Mutating a nanobody against cytochrome C biogenesis protein CcdA

The target was cytochrome C biogenesis protein CcdA, or possibly one domain of it: MTEYIQVITTVEKKADAEKIAKTLVEKRIAACVQILGPVTSLFQWEGKLDTAQEYLCLIKSRDDLFSELETAIKNMHPYEVPEILGTPITRTGNDYLNWLAAELKA

The starting binder was a 118-residue nanobody: QLQLVESGGGLVQAGGSLRLSCTASGSTGVMGWFRQGPGKEREFVASINKGGVLIYYADSVKGRFTISRDNAKNTLYLQMNSLKSEDTAVYYCAAERNGRPGSEYVHWGKGTRVTVSS

Predicted structure:
Amino acid sequence: MTEYIQVITTVEKKADAEKIAKTLVEKRIAACVQILGPVTSLFQWEGKLDTAQEYLCLIKSRDDLFSELETAIKNMHPYEVPEILGTPITRTGNDYLNWLAAELKA
Amino acid sequence: QLQLVESGGGLVQAGGSLRLSCTASGSTGVMGWFRQGPGKEREFVASINKGGVLIYYADSVKGRFTISRDNAKNTLYLQMNSLKSEDTAVYYCAAERNGRPGSEYVHWGKGTRVTVSS
């Protein structure tokens, strides 16, 4: 049973997001990468509420490619501990599903 | 506190080569080289992420300079080829704040002087 996923990673610079996205699509370990931003990220840092502006990469892929995605993203990511989150795609239109299957490597 | 120590600066003739090193006292994320020429503001030269894949160069040095790093030695390098008189500057090693979303260069070395003579 083939399962598809959306993977999210986040970076401060749009240029970094674009390089990551290009590489993942060229390797066909992502069918599509959407870049959203800027977004405001809020988090705790050294005991204080802190903020940053970031860009989200929304990566459409297949579950069995996650390890390759994680490795590629880590190698290209500026952060020491990058956000890399996978969520299953539980429902999709049939035509879009067929497109995902065709664009991802075997 | 993270410490960065540059080395390898010196006097070199135009057209020559020089390799700068920067040793960090601990683990780092993104690192970069900056330079400040006489009477000029400090400017970006090159940067590299921990994975060694995300590399940027200033237009003025593309094709002549190569940034690299050896994470086992906590050392950053800048290979400078085809040096020009306008490359004369104090070169600074810098590292971004680690473990925080977003980035800015917050750790700086004291610099190493490069003088390119004609």
């Amino acid at each position: 049973m083939t399962e598809y996923i959306q993977v999210i990673t986040t970076v401060e610079k749009k240029a970094d997001a674009e390089k990551i996205a290009k590489t993942l699509v060229e390797k066909r370990i992502a069918a599509c990468v959407q870049i959203l931003g800027p977004v405001t990220s809020l988090f705790q840092w050294e005991g204080k509420l802190d903020t940053a502006q970031e860009y989200l990469c929304l990566i459409k892929s297949r579950d069995d490619l996650f390890s390759e995605l994680e490795t590629a993203i880590k190698n290209m990511h500026p952060y020491e501990v990058p956000e890399i989150l996978g969520t299953p795609i539980t429902r999709t239109g049939n035509d879009y599903l067929n497109w995902l299957a065709a664009e991802l490597k075997a | 506190q993270l410490q960065l120590v540059e080395s390898g600066g010196g006097l070199v003739q135009a057209g020559g080569s020089l390799r700068l090193s920067c040793t960090a006292s601990g683990s780092t994320g993104v690192m970069g080289w900056f330079r400040q020429g006489p009477g000029k503001e400090r400017e970006f030269v090159a940067s590299i992420n921990k994975g060694g894949v995300l590399i940027y160069y200033a237009d003025s040095v593309k094709g002549r300079f190569t940034i690299s790093r050896d994470n086992a030695k906590n050392t950053l390098y800048l290979q400078m080829n085809s040096l020009k008189s306008e490359d004369t500057a104090v070169y600074y090693c810098a590292a971004e704040r680690n473990g925080r979303p977003g980035s800015e260069y917050v750790h700086w070395g004291k610099g190493t002087r490069v003088t390119v003579s004609s």

Residues are numbered sequentially along each chain, not by an antibody scheme. All structures and binding effects described here were computed rather than measured.

The nanobody initially lay across neighbouring patches of the target. Binder residues between 49 and 56 met the target's helical D16, K19, N75 and M76 and the loop from H77 to E80. Binder residues 97 to 103 reached that loop, target E12, and a strand surface bearing aromatic F43 and W45 and acidic D50. Each mutant was made from the best design so far, called the current lead.

With N49->Q + G99->F + E104->R introduced, predicted affinity rose. Binder Q49 kept the asparagine's hydrogen bonds to the backbone of target N75 and H77, and its longer side chain also rested against M76 and H77. Binder F99 set a ring against target W45 and E80, where glycine had offered little, and binder R104 formed a salt bridge with target E12, albeit near the like-charged K13. Together, the gains apparently outweighed losses such as the bridge from binder K50 to target E80. All three mutations were carried forward.

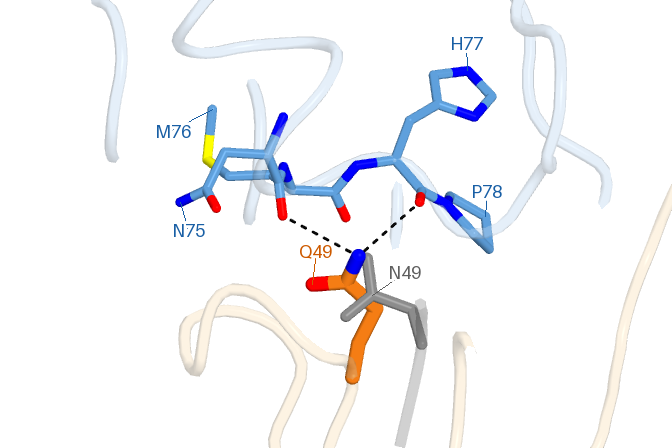
Binder N49->Q is shown with the old side chain in gray, the new one in orange, and target N75, M76, H77 and P78 in blue. Dashes in these pictures mark polar contacts in a single prediction; a bond that most other predictions lack is treated as absent in the text.

With L54->R + N98->K in place, the binder was predicted to fall far short of the current lead. Binder L54 had nestled against target D16, K19 and P78, and binder N98 against target Y79, with a backbone bond to E80. The mutant could not be placed reliably, though long, positive side chains may have suited these close contacts poorly.

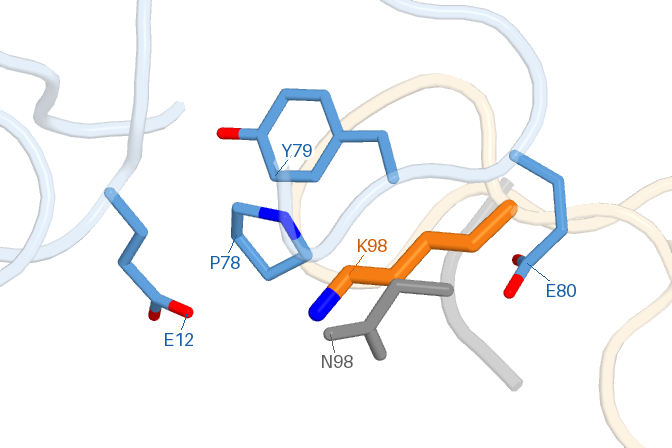
Binder N98->K is shown with target E12, P78, Y79 and E80.

For G51->P + R100->K, the predicted standing was far below the current lead. Binder G51 had shared a backbone hydrogen bond with target N75, while binder R100 had lain against target F43 and W45 and paired with D50. No dependable pose emerged. Proline restricts the backbone, and lysine lacks arginine's flat guanidinium group, so either change could have hurt.

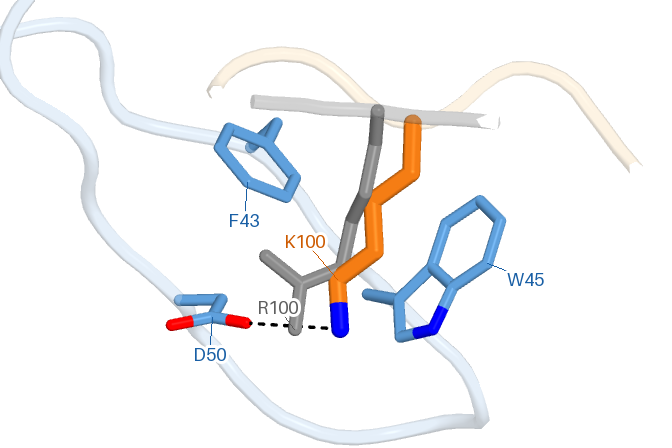
Binder R100->K is shown with target F43, W45 and D50.

Carrying Q49->L + N98->H, the nanobody was expected to bind much more weakly than the current lead. Its position on the target was uncertain. Leucine's side chain cannot reproduce glutamine's hydrogen bonds to target N75 and H77, and a histidine ring might have disturbed the fit of binder position 98 against target Y79 and E80.

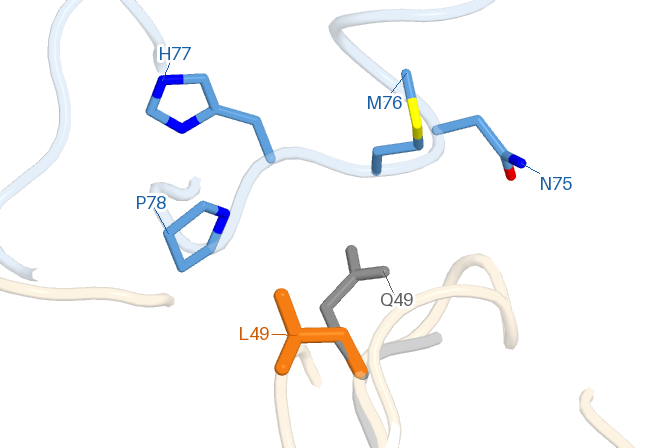
Binder Q49->L is laid onto the earlier design's pose, beside target N75, M76, H77 and P78.

Set against the current lead, the G51->N + P101->L + R104->E mutant showed far inferior computed binding. It had no trustworthy pose, leaving the old contacts as the only clues. Binder G51 had bonded to target N75, and binder P101 had fitted against target F43, A52, E54 and Y79. Reversing the charge at binder position 104 also took away the salt-bridge partner of target E12.

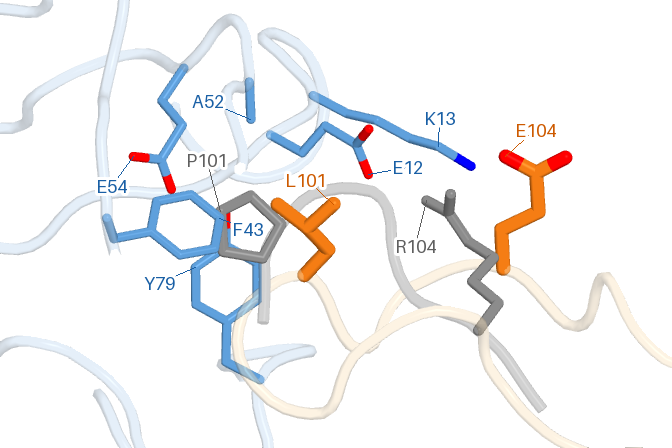
Binder P101->L + R104->E is shown with target E12, K13, F43, A52, E54 and Y79.

When G29->E + F99->Y was introduced, predicted affinity fell sharply. Binder G29 had only grazed target E80, and binder F99 had leaned on target W45 and E80. A new carboxylate might have repelled that glutamate, or tyrosine's hydroxyl might have fitted badly, but the modelled complex was too uncertain to say.

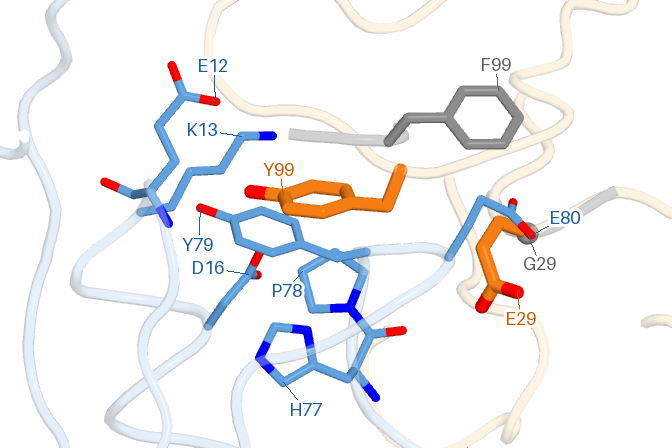
Binder G29->E + F99->Y is laid onto the earlier design's pose, with target E12, K13, D16 and H77 through E80.

With Q49->N + R104->Y in place, the binder greatly underperformed the current lead in the prediction. No clear binding arrangement was found. Asparagine shortened the side chain that had reached target M76 and H77, and tyrosine could not form a salt bridge with target E12. Yet the starting design had managed with N49 and without that bridge, so these contacts did not fully explain the drop.

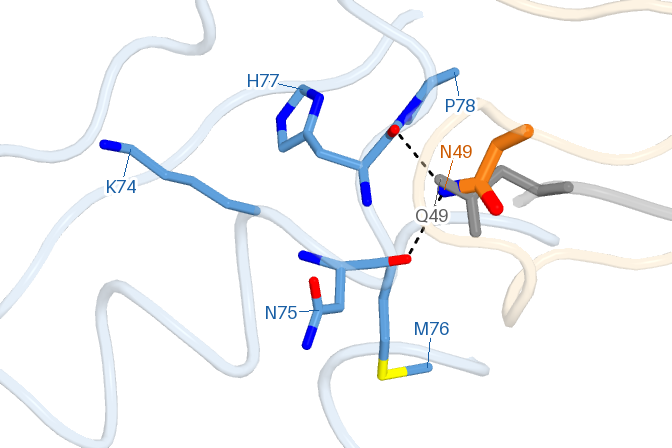
Binder Q49->N is shown with target K74 through P78.

The pair G29->R + I55->T ranked far behind the current lead in predicted binding. Binder G29 and I55 had made only glancing contact with target E80 and K19, respectively, and the mutant's placement was unresolved. The contacts did not explain this result.

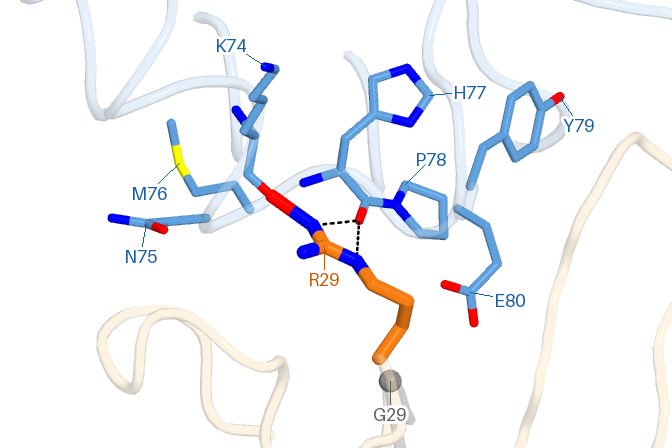
Binder G29->R is shown with target K74 through E80.

Carrying L54->N + P101->N, the nanobody was predicted to be a much weaker binder than the current lead. Both mutations put polar amides where nonpolar side chains had fitted, binder L54 against target D16, K19 and P78, and binder P101 against the patch around target F43 and Y79. Poorer packing was plausible, though no reliable structure confirmed it.

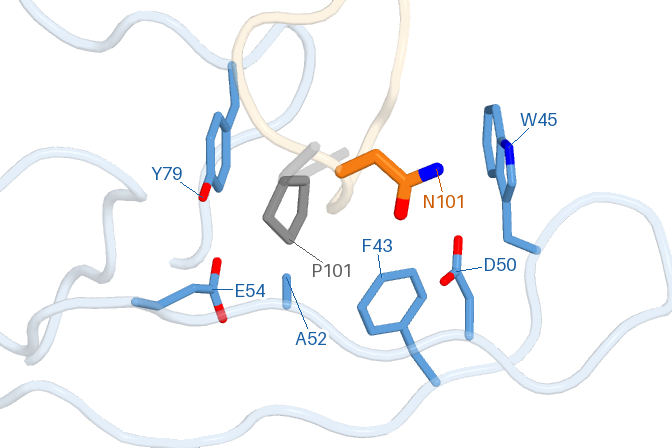
Binder P101->N is shown with target F43, W45, D50, A52, E54 and Y79.

Compared with the current lead, Q49->N + G51->N + G102->K gave far poorer modelled binding. Binder Q49 and G51 had both held the target backbone at N75, whereas binder G102 had merely brushed target E12. The mutant lacked a convincing pose. Glycine permits backbone shapes that other residues resist, so replacing two may have strained the binding loops.

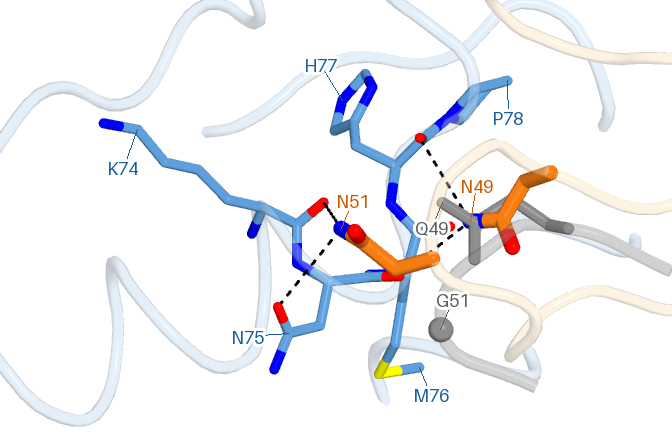
Binder Q49->N + G51->N is shown with target K74 through P78.

With Q49->N + R97->K + P101->G introduced, computed affinity fell. Binder N49 still hydrogen-bonded to the target backbone but lost glutamine's packing against M76 and H77, and the bond from binder G51 to target N75 disappeared. Binder K97, like the arginine before it, scarcely reached target E80. Binder G101 gave up most of proline's contacts, while binder R100 switched its salt bridge from target D50 to E54. Looser packing on both patches may have caused the decline.

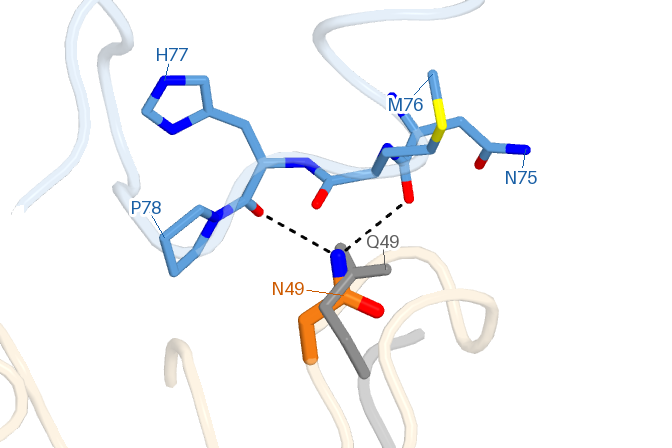
Binder Q49->N is shown with target N75, M76, H77 and P78.

With P101->G + S103->Q in place, the binder was predicted to outperform the current lead. Binder G101 traded proline's packing for a backbone hydrogen bond to target Y79. Where serine had made no steady contact, binder Q103 lay against target F43 and W45 and hydrogen-bonded to D50. Binder R100 left target W45 and D50 and paired with E54. Glutamine's reach, perhaps helped by a more flexible loop, seemed to let two side chains share the strand surface. Both mutations were kept.

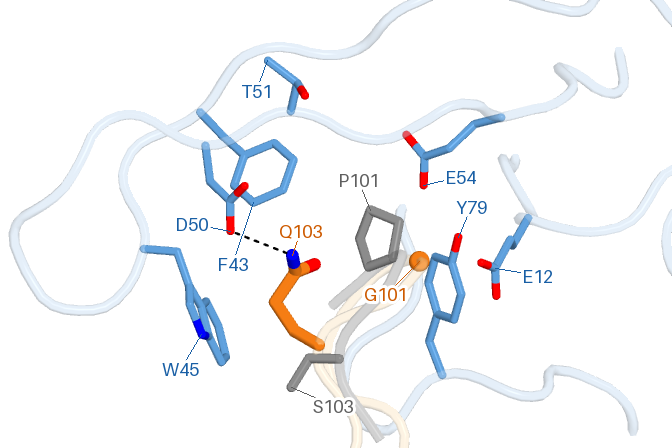
Binder P101->G + S103->Q is shown with target residues including F43, W45, D50, E54 and Y79.

For Q49->R + Y56->E, the computed standing was far below the current lead. Binder Q49 had fitted closely along target N75 to H77, and binder Y56 had covered target A15 and K19 while hydrogen-bonding to D16. Arginine may have been too large for the first site, but without a credible pose the two effects could not be separated.

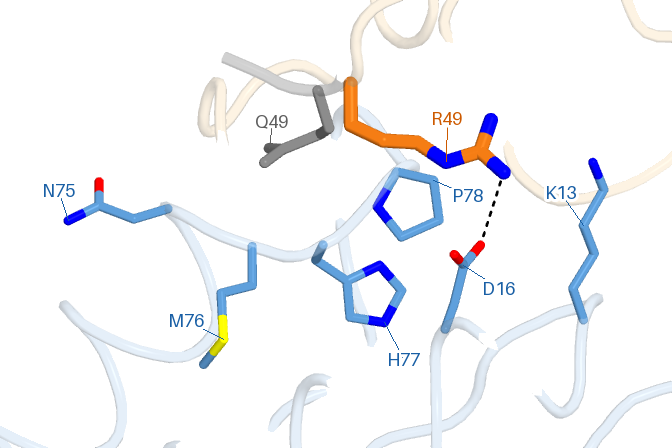
Binder Q49->R is shown with target K13, D16 and N75 through P78.

Carrying V53->I + Y56->S + N98->R, the nanobody was expected to bind far less well than the current lead. Its orientation remained unsettled. Serine removed the ring that had lain on target A15 and K19. The other mutations added bulk where binder V53 had met target K19 and M76 and binder N98 had met target Y79 and E80, possibly crowding them.

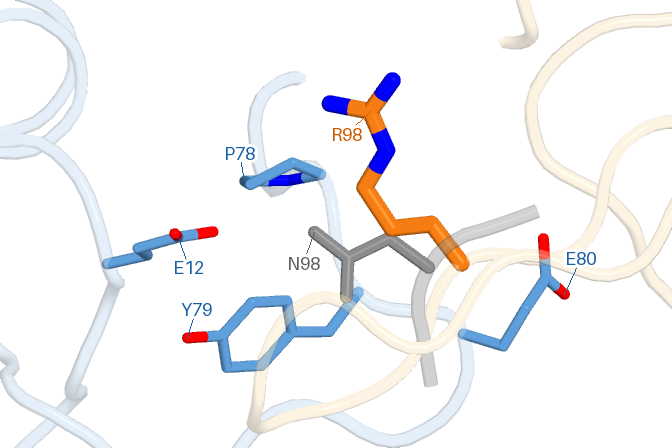
Binder N98->R is shown with target E12, P78, Y79 and E80.

Set against the current lead, the G29->N + Y56->E mutant showed far superior predicted binding. Where glycine had hardly touched the target, binder N29 hydrogen-bonded to the backbone of target H77 and P78 and, along with binder V30, packed against P78. Binder E56 exchanged tyrosine's contacts for a salt bridge with target K13, and binder I55 gained a backbone bond to target K19. Some contacts went, including a bridge from binder R97 to target E80. Y56->E had fared badly alongside Q49->R, suggesting that the arginine had been harmful, that binder N29 was especially helpful, or both. This mutant became the current lead.

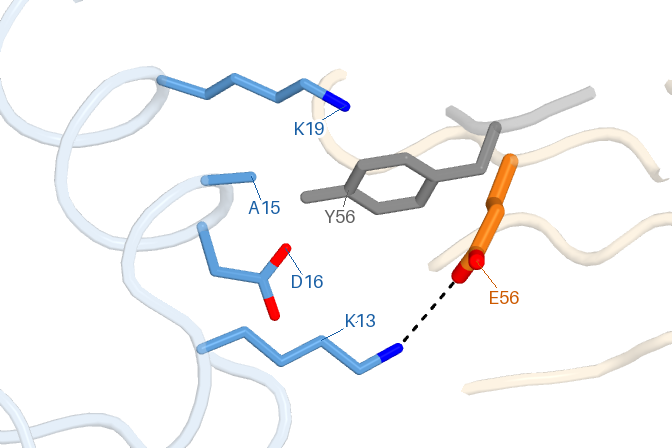
Binder Y56->E is shown with target K13, A15, D16 and K19.

With N29->Q + R97->Y + F99->P introduced, predicted affinity fell steeply. Binder Q29 lost the hydrogen bonds to target H77 and P78, making a backbone bond to E80 instead. Binder Y97 stayed against target E80, and binder P99 still touched target W45 while gaining backbone contacts with E80 and V81. Packing was lost between binder V53 and target K19, and between binder R100 and target E54 and Y79. The new contacts apparently did not repay these losses.

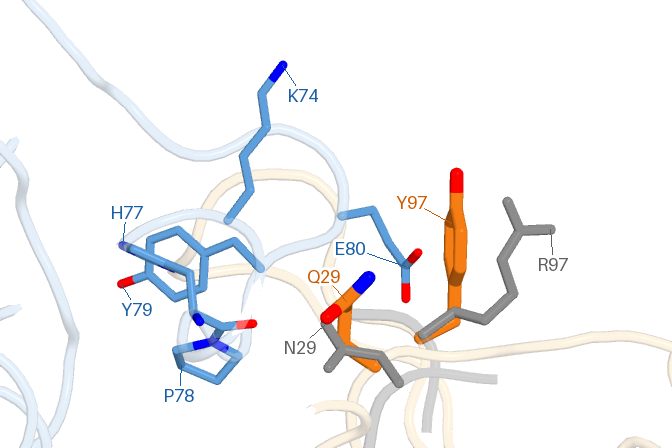
Binder N29->Q + R97->Y is shown with target K74 and H77 through E80.

The best design overall carried G29->N + N49->Q + Y56->E + G99->F + P101->G + S103->Q + E104->R. Its interface was modelled with confidence, and it was predicted to bind far better than the starting nanobody.

Its sequence was: QLQLVESGGGLVQAGGSLRLSCTASGSTNVMGWFRQGPGKEREFVASIQKGGVLIEYADSVKGRFTISRDNAKNTLYLQMNSLKSEDTAVYYCAAERNFRGGQRYVHWGKGTRVTVSS

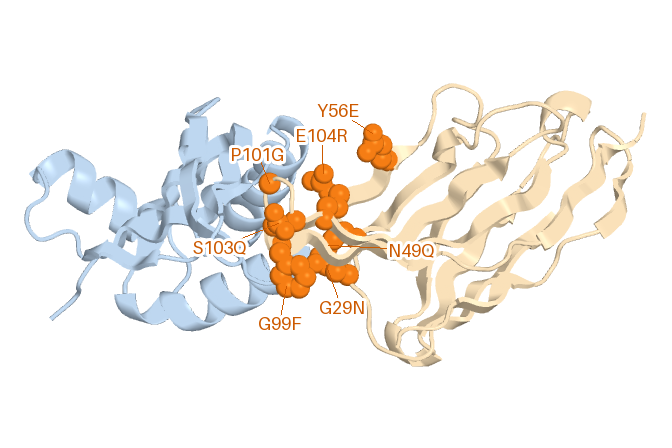
The whole final complex is shown with the target in pale blue, the binder in pale orange, and side chains that differ from the start as orange spheres.

For this target, the predictions favored a binder that gripped the exposed backbone from target N75 to E80. Amides of suitable length served here: asparagine at binder position 29 and glutamine at 49, supported by backbone bonds from binder G51 and N98. Nonpolar binder V30, V53 and L54 supplied packing around target K19, M76 and P78, and an acid at binder position 56 complemented target K13.

On the strand surface, they favored phenylalanine at binder position 99 against target W45, arginine at 100 against target F43 and the acids E54 and E83, and glycine at 101 together with glutamine at 103, which reached target W45 and D50. Binder R104 was retained but made no steady contact in the final interface.

The predictions disfavored combinations that put charge at binder position 29, replaced Q49, G51 or F99, made position 54 polar, or enlarged N98. Because every mutation came with others, these are cautions about combinations, and the favored pattern is likewise a joint one: well-sized amides on the target's backbone, close packing on its rings, and complementary charges around them.